The starting design is a 90-residue minibinder that lays two helices against RuvC, the bacterial crossover junction endodeoxyribonuclease. Nothing here has been assayed: all structures and effects on binding are model predictions.

Target sequence: MLIFGIDPGSRITGFGVIEYTGEGCKLRESGLIRLSPRLSFPKRLQKLYVDLAEKLKQSEPDQIAVEDIFCRENVKSALRIGQARGVVLLAASQTGVPVAEYSPREVKMAVVGSGRATKGQVQFMVKSILGLSEHPPTDAADALAVALCHAHKVGAARSRSK

Starting design: MSEEDKEEIEILFILAQNIRKGIRKLFEDFKELISSAKKSSSSGGKSEIREKFEKFLERAYEVSSFLAKFVKILKRFLSRIEERREKKKQ

The predicted pose of the binder on its target:
Amino acid sequence: MLIFGIDPGSRITGFGVIEYTGEGCKLRESGLIRLSPRLSFPKRLQKLYVDLAEKLKQSEPDQIAVEDIFCRENVKSALRIGQARGVVLLAASQTGVPVAEYSPREVKMAVVGSGRATKGQVQFMVKSILGLSEHPPTDAADALAVALCHAHKVGAARSRSK
Amino acid sequence: MSEEDKEEIEILFILAQNIRKGIRKLFEDFKELISSAKKSSSSGGKSEIREKFEKFLERAYEVSSFLAKFVKILKRFLSRIEERREKKKQ
Repeated sequence: MLIFGIDPGSRITGFGVIEYTGEGCKLRESGLIRLSPRLSFPKRLQKLYVDLAEKLKQSEPDQIAVEDIFCRENVKSALRIGQARGVVLLAASQTGVPVAEYSPREVKMAVVGSGRATKGQVQFMVKSILGLSEHPPTDAADALAVALCHAHKVGAARSRSK
Repeated sequence: MSEEDKEEIEILFILAQNIRKGIRKLFEDFKELISSAKKSSSSGGKSEIREKFEKFLERAYEVSSFLAKFVKILKRFLSRIEERREKKKQ
């Protein structure tokens, strides 16, 4: 089963594709969608949609997982991330495959075992679980964490089925 | 001991504590299942037993998942420590 994980961002959106076999997870692909600061925000959203839709088409995932926004700090930044996430959800829903959403706390609990895990601890676990020789770029690692969280939830649900 | 080693040890402790809590809860789920089985002659007993069993299976999966993560990380940590000792002897 191919799971496509997405970490939405207004300038950089991370994605990661893993293969879940029930026994483990393997990296298939990961990367970044970088949006030029020279583009107007509407044009950034357009490019995000186009690039993401293309990646989703190429990957042909069985399921998609997207991190929920969790706002704090800067209202303007939170709003822009929310708008980017809306574009991500639109692209994902148009594939017709199941789309799941996870909070940052849910991702941390599934990947590390603590909802208070640091980003560094999450990134360490991503590298370890997938058996990578090097750390992926930060935003790609975050997207892989979302995919790993979804794999964990699917495995838990399947353990209940008879 | 490097900073990387300290962070890795911290993660191992987090996983170990999660596993310990999960095993304790797994025992609680098992006791509930047995209690439900002893009441199987009551109305709805078979439905309750199945629900308790499914709860037990879900928690067993979660515990085993974190145990697998723990073992994988521990193996890599010990392998790295062993490599340092081999290089130091040369």

Binder helix 1 rests against target Q121, F124 and M125 and reaches the loop at G113. Helix 2 runs from target R160, past G155 and A156, to S128 and I129. All mutations are in the binder, and each mutant is compared with the parent sequence, the best design up to that point.

The first mutant combines L15R and K69Y. L15 packs on target M125, while K69 lies against M125 and I129 and hydrogen-bonds to the A110 backbone. In the prediction, the pair appears detrimental to binding. The mutant has no reliable docked position. A charged arginine beside the nonpolar M125 is a plausible cause, although the two mutations are not separated.

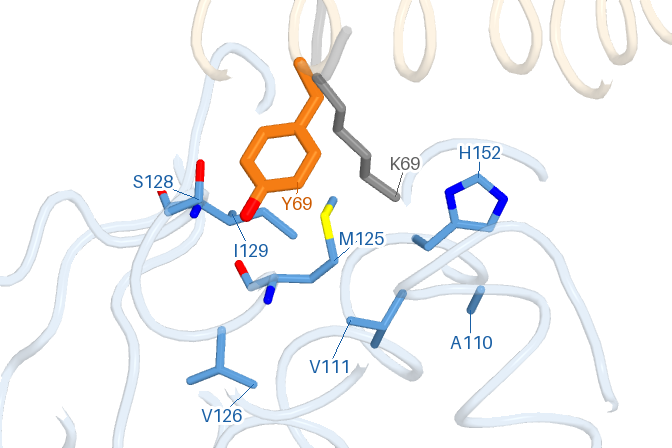
K69Y, overlaid on the parent's pose near target A110, M125 and I129, with the old side chain gray, the new one orange and target residues blue. Throughout, dashed lines are the polar contacts of just the one model drawn; the text follows the consensus of the predictions, so the two can differ.

R50K, E58K and Y61E come next. R50 has no lasting target contact, E58 forms a salt bridge with target R160, and Y61 covers G155, A156 and S159. Provided these mutations are present, the binder's hold is predicted to loosen sharply. No dependable complex emerges. Lysine would face a like charge at R160, and glutamate replaces a broad ring with a charged group, so either could contribute.

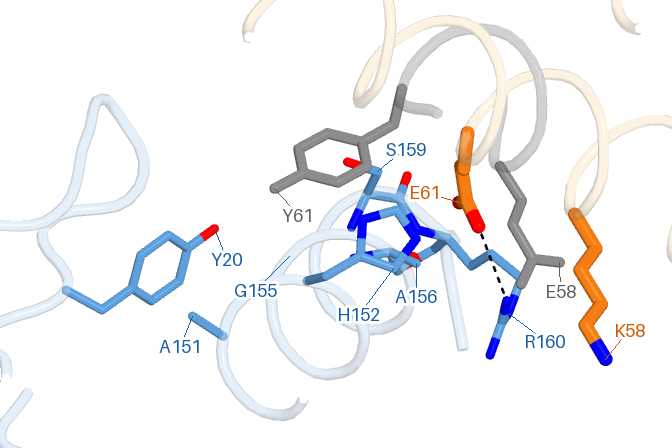
Y61E and E58K beside target G155, A156, S159 and R160.

Y61E is then paired with E62K, altering the ring over target G155 and A156 and a glutamate that only grazes H152. The computed consequence for complex formation is a large loss. The binder's placement is again uncertain. Because E58 is intact here, suspicion falls on Y61E: the small target residues probably leave a shallow surface better covered by a ring than by a carboxylate.

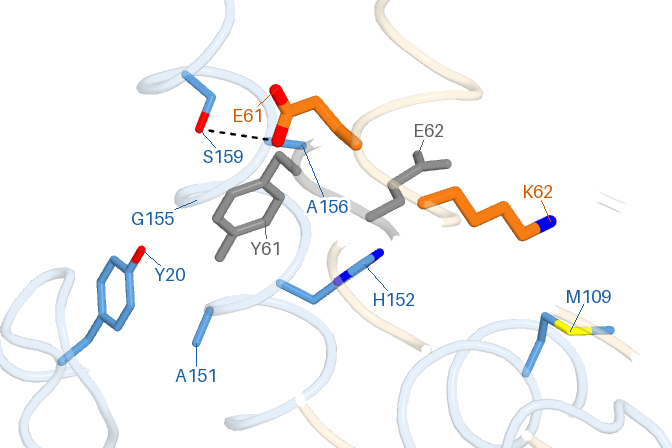
Y61E and E62K near target H152, G155, A156 and S159.

Another mutant carries I11W, Y61G and R76W. I11 sits against target Q121 and F124, Y61 against G155, A156 and S159, and R76 brushes S128. With these mutations, the modelled complex seems far more loosely bound. Its contacts cannot be assigned reliably. Glycine removes the ring and tends to destabilize helices, though crowding by either tryptophan may also matter.

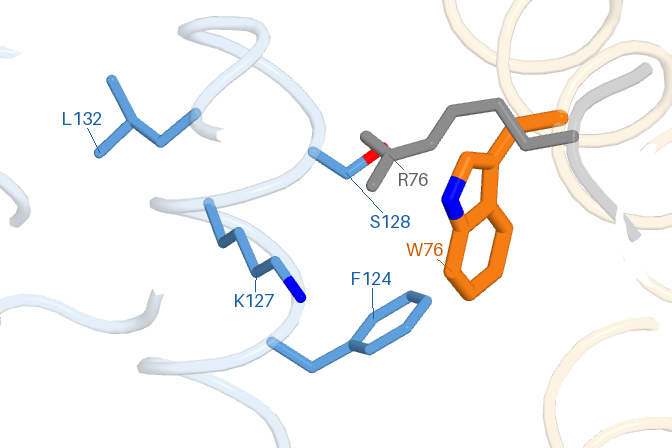
R76W, overlaid on the parent's pose, near target F124, K127 and S128.

I11M and R76P revisit the isoleucine on target Q121 and F124 and the arginine at the edge of S128. Together they have a roughly neutral predicted influence on binding. M11 keeps both partners and adds M125, while P76 makes no consistent contact. Binder N18 gains a hydrogen bond to the target V112 backbone, and K72 settles against I129. A flexible nonpolar side chain seems acceptable at position 11, and even a helix-breaking proline is tolerated at 76. The parent sequence is retained.

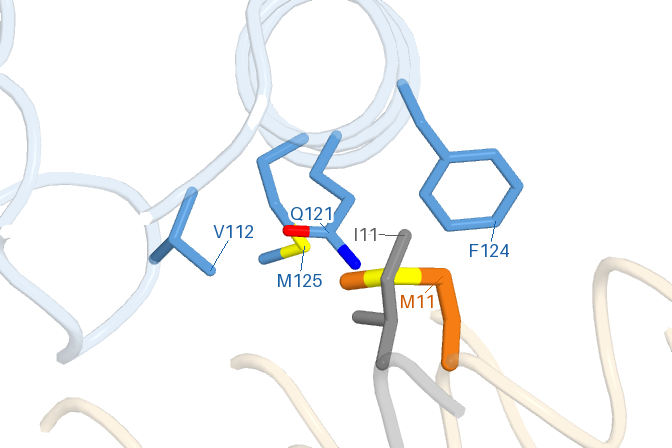
I11M among target V112, Q121, F124 and M125.

I14L and E58D alter a residue that skims target V112, G113, S114 and Q121, and the salt-bridge partner of R160. The pair appears inconsequential for predicted binding. L14 packs against V112 and Q121, and D58 preserves the salt bridge. Binder N18 and R76 gain hydrogen bonds to the backbones of target V112 and S128, respectively. The charge at position 58 probably matters more than its exact reach. Neither mutation is kept.

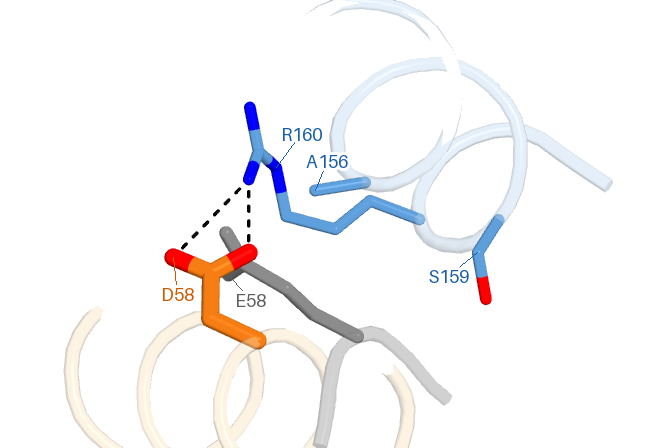
E58D beside target A156, S159 and R160.

R50Q and E58R replace an arginine with no regular target partner and the glutamate paired with target R160. Provided both are present, the binder's hold is expected to loosen. The model finds no convincing arrangement. As with E58K, repulsion from R160 is the likely explanation.

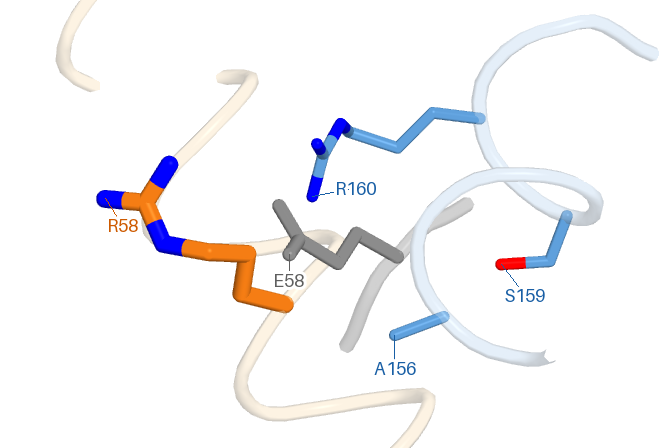
E58R near target A156, S159 and R160.

The next mutant combines L57E and F66W. L57 lightly touches target S159 and K162, and F66 lies on G113. The predicted consequence for complex formation is a loss. The binding geometry is unresolved. Tryptophan may be too large against the target loop, or glutamate may disturb packing between the binder's helices.

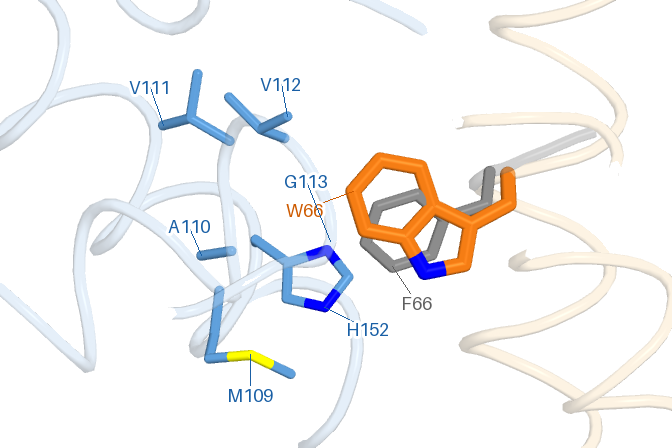
F66W near target A110, V112, G113 and H152.

Y61F and K69Y alter the ring on target G155, A156 and S159, and the lysine that contacts A110, M125 and I129. With these mutations, the modelled complex seems more tightly bound. F61 retains its partners and adds H152, while Y69 stays against M125 and I129 without the backbone hydrogen bond. Both sites plausibly suit a less polar, aromatic side chain, though the credit cannot be divided. The result also points to L15R as the liability in the first mutant. Both mutations enter the parent sequence.

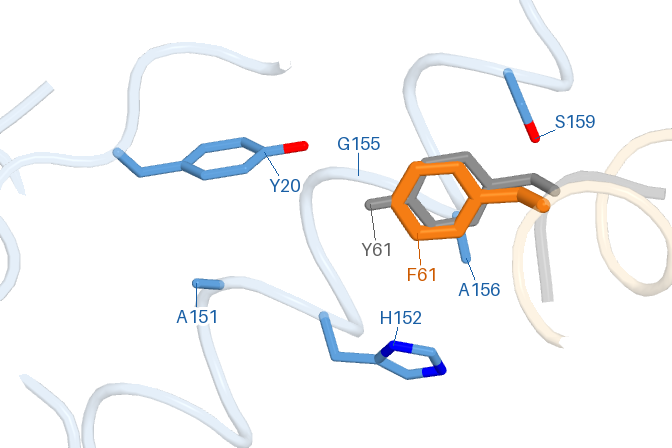
Y61F against target H152, G155, A156 and S159.

R50D and K72Y are made on this new parent, in which R50 has no stable target contact and K72 hydrogen-bonds to the target S128 backbone. The combination is predicted to strongly disfavor binding. No trustworthy pose is obtained. A rigid ring may fit poorly at the end of the target helix, but the contacts do not settle the cause.

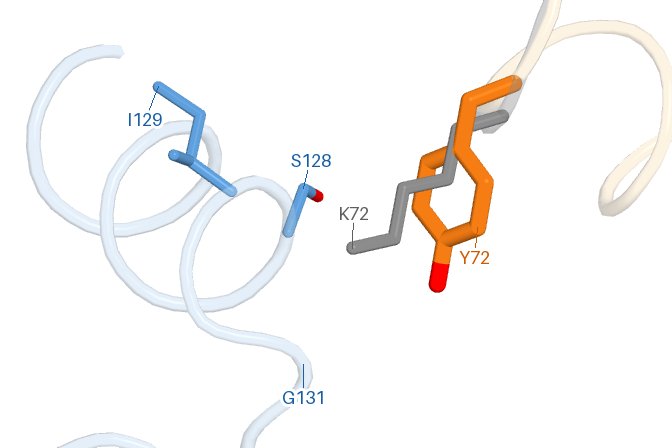
K72Y near target S128, I129 and G131.

K72Y is next combined with E58A. K72 bonds to the target S128 backbone, while E58 lies against A156 and pairs with R160. In the model, these mutations appear severely detrimental to binding. The binder has no well-defined position. Alanine cannot form the salt bridge, but K72Y is shared with the preceding mutant and could account for much of the effect.

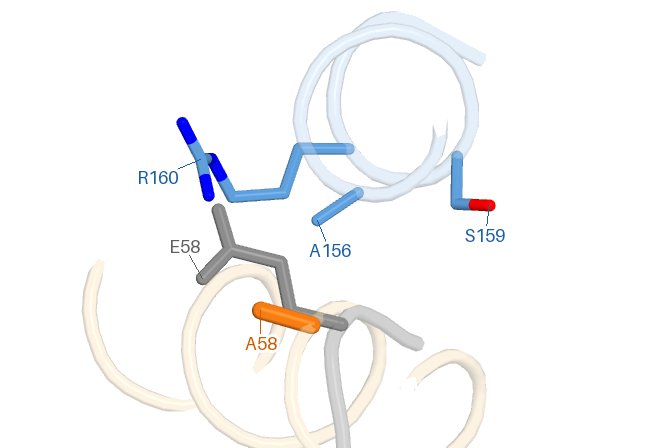
E58A beside target A156, S159 and R160.

F66M and Y69F affect two rings: F66, which in this parent contacts target A110, V112 and G113, and Y69, on M125 and I129. Provided both mutations are present, the predicted hold loosens greatly. The docking is too uncertain to interpret. Methionine may cover the loop less well than a flat ring. The tyrosine hydroxyl could also matter, although it has no evident hydrogen bond to the target.

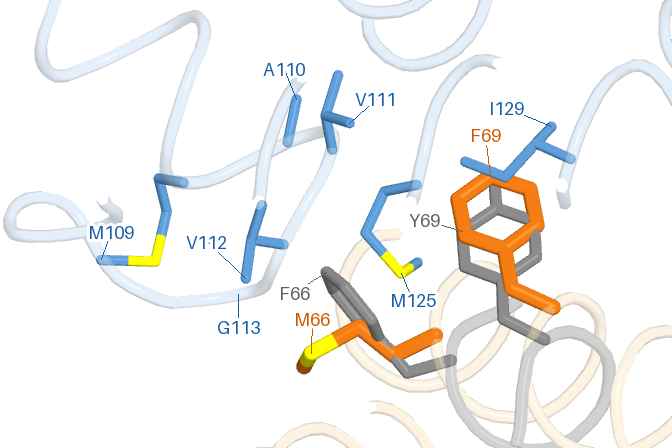
Y69F and F66M near target A110, V112, G113, M125 and I129.

E7L and I73V follow. E7 has no persistent target contact, and I73 packs against target F124, M125 and S128. The computed consequence for complex formation is a gain. L7 now meets Q121 and F124, while V73 keeps F124 and M125 but leaves S128. Binder I11 gains target M125 and I14 gains V112, whereas F66 loses V112 and K72 loses its hydrogen bond to S128. Greater nonpolar coverage around F124 probably outweighs these losses. Both mutations are carried forward.

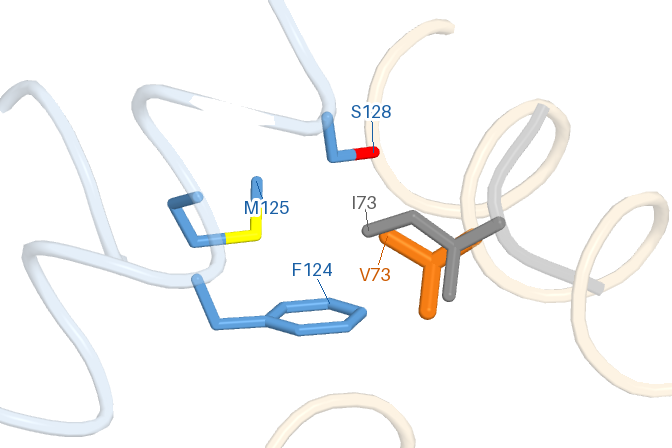
I73V beside target F124, M125 and S128.

N18Y, I23K and E62N are introduced together. N18 hydrogen-bonds to the target G113 backbone, I23 makes no sustained target contact, and E62 rests on H152. With these mutations, the predicted complex seems much more loosely bound. No reliable interface forms in the model. Lysine at position 23 might disrupt the binder's own hydrophobic packing, but the other mutations cannot be excluded.

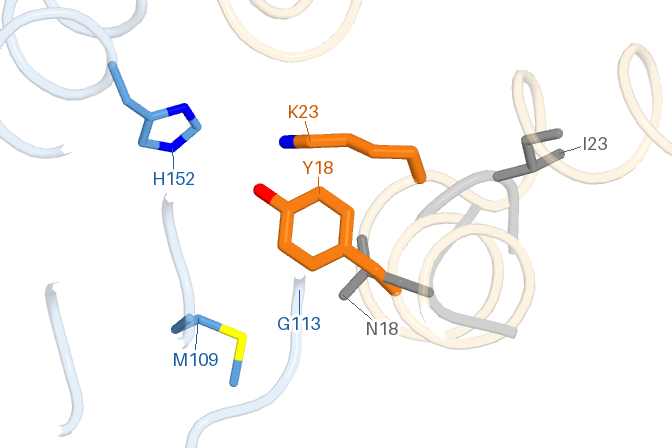
N18Y and I23K, with target M109, G113 and H152.

N18Y is also tested with E8M and S65V. In the parent, N18 bonds to the target G113 backbone, E8 lies against F124, and S65 just reaches H152. This set is predicted to favor binding. Y18 trades the hydrogen bond for packing on M109 and G113, M8 stays on F124, and V65 remains marginal to H152, which binder F66 now contacts. Methionine plausibly suits the F124 ring better than glutamate does, and tyrosine extends the interface to M109, though neither effect is isolated. The preceding loss now seems more attributable to I23K or E62N. All three mutations join the parent sequence.

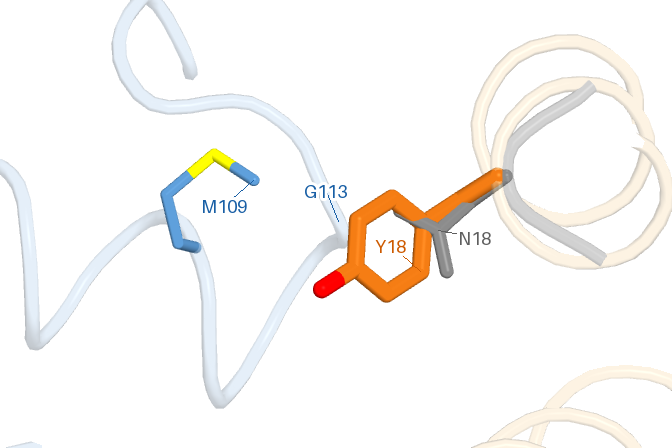
N18Y against target M109 and G113.

S2T and K75R change a loop residue and a helix 2 residue, neither in steady contact with the target. They appear inconsequential for computed binding. The new side chains also lack target partners, as is reasonable for conservative changes outside the interface. The parent sequence stands.

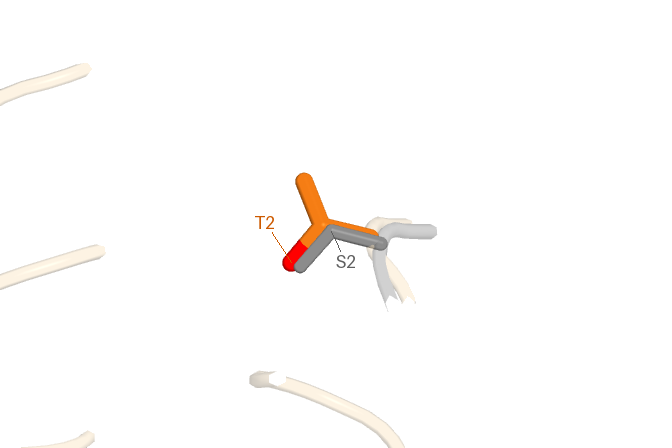
S2T, with no target residue close enough to be drawn.

Another mutant carries E10S, E58T and Y69V. E10 hydrogen-bonds to target Q121, E58 contacts A156 and pairs with R160, and Y69 covers M125 and I129. Provided these mutations are present, the binder's hold is predicted to loosen substantially. S10 keeps the hydrogen bond and V69 keeps both partners, but T58 only grazes A156 and R160, with no salt bridge. Binder K72 regains its bond to target S128, and V73 loses M125. The missing charge pair is a likely cause, perhaps compounded by the smaller side chain at position 69. The mutations are discarded.

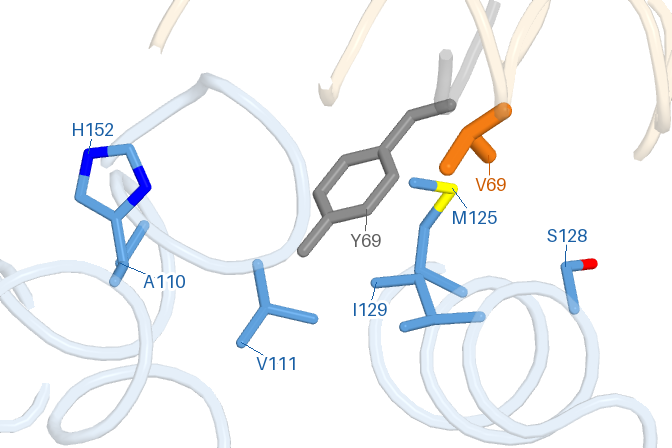
Y69V near target A110, M125, I129 and H152.

The best design therefore carries E7L, E8M, N18Y, Y61F, S65V, K69Y and I73V. It has a confidently modelled interface and is predicted to bind far better than the starting design.

Final design: MSEEDKLMIEILFILAQYIRKGIRKLFEDFKELISSAKKSSSSGGKSEIREKFEKFLERAFEVSVFLAYFVKVLKRFLSRIEERREKKKQ

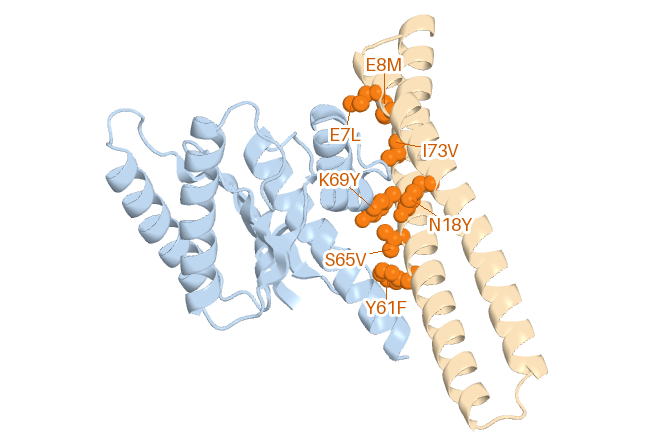
The final complex, with the target pale blue, the binder pale orange and side chains that differ from the start as orange spheres.

The predictions favor broad nonpolar coverage of target F124, M125 and I129, supplied by binder L7, M8, I11, L15, Y69 and V73, with a hydrogen bond from E10 to target Q121 alongside. They favor aromatic rings over the target's small residues: Y18 at M109 and G113, F66 at A110, G113 and H152, and F61 at G155, A156 and S159. Binder I14 adds packing on the target loop at V112 and G113. Opposite target R160, position 58 is best kept acidic, with glutamate or aspartate.

The predictions argue against a basic or uncharged residue at position 58, glutamate or glycine at 61, arginine at 15 and tyrosine at 72. Changes to F66, and phenylalanine or valine in place of Y69, also warrant caution. Because every mutant combines mutations, these preferences for individual positions remain inferences.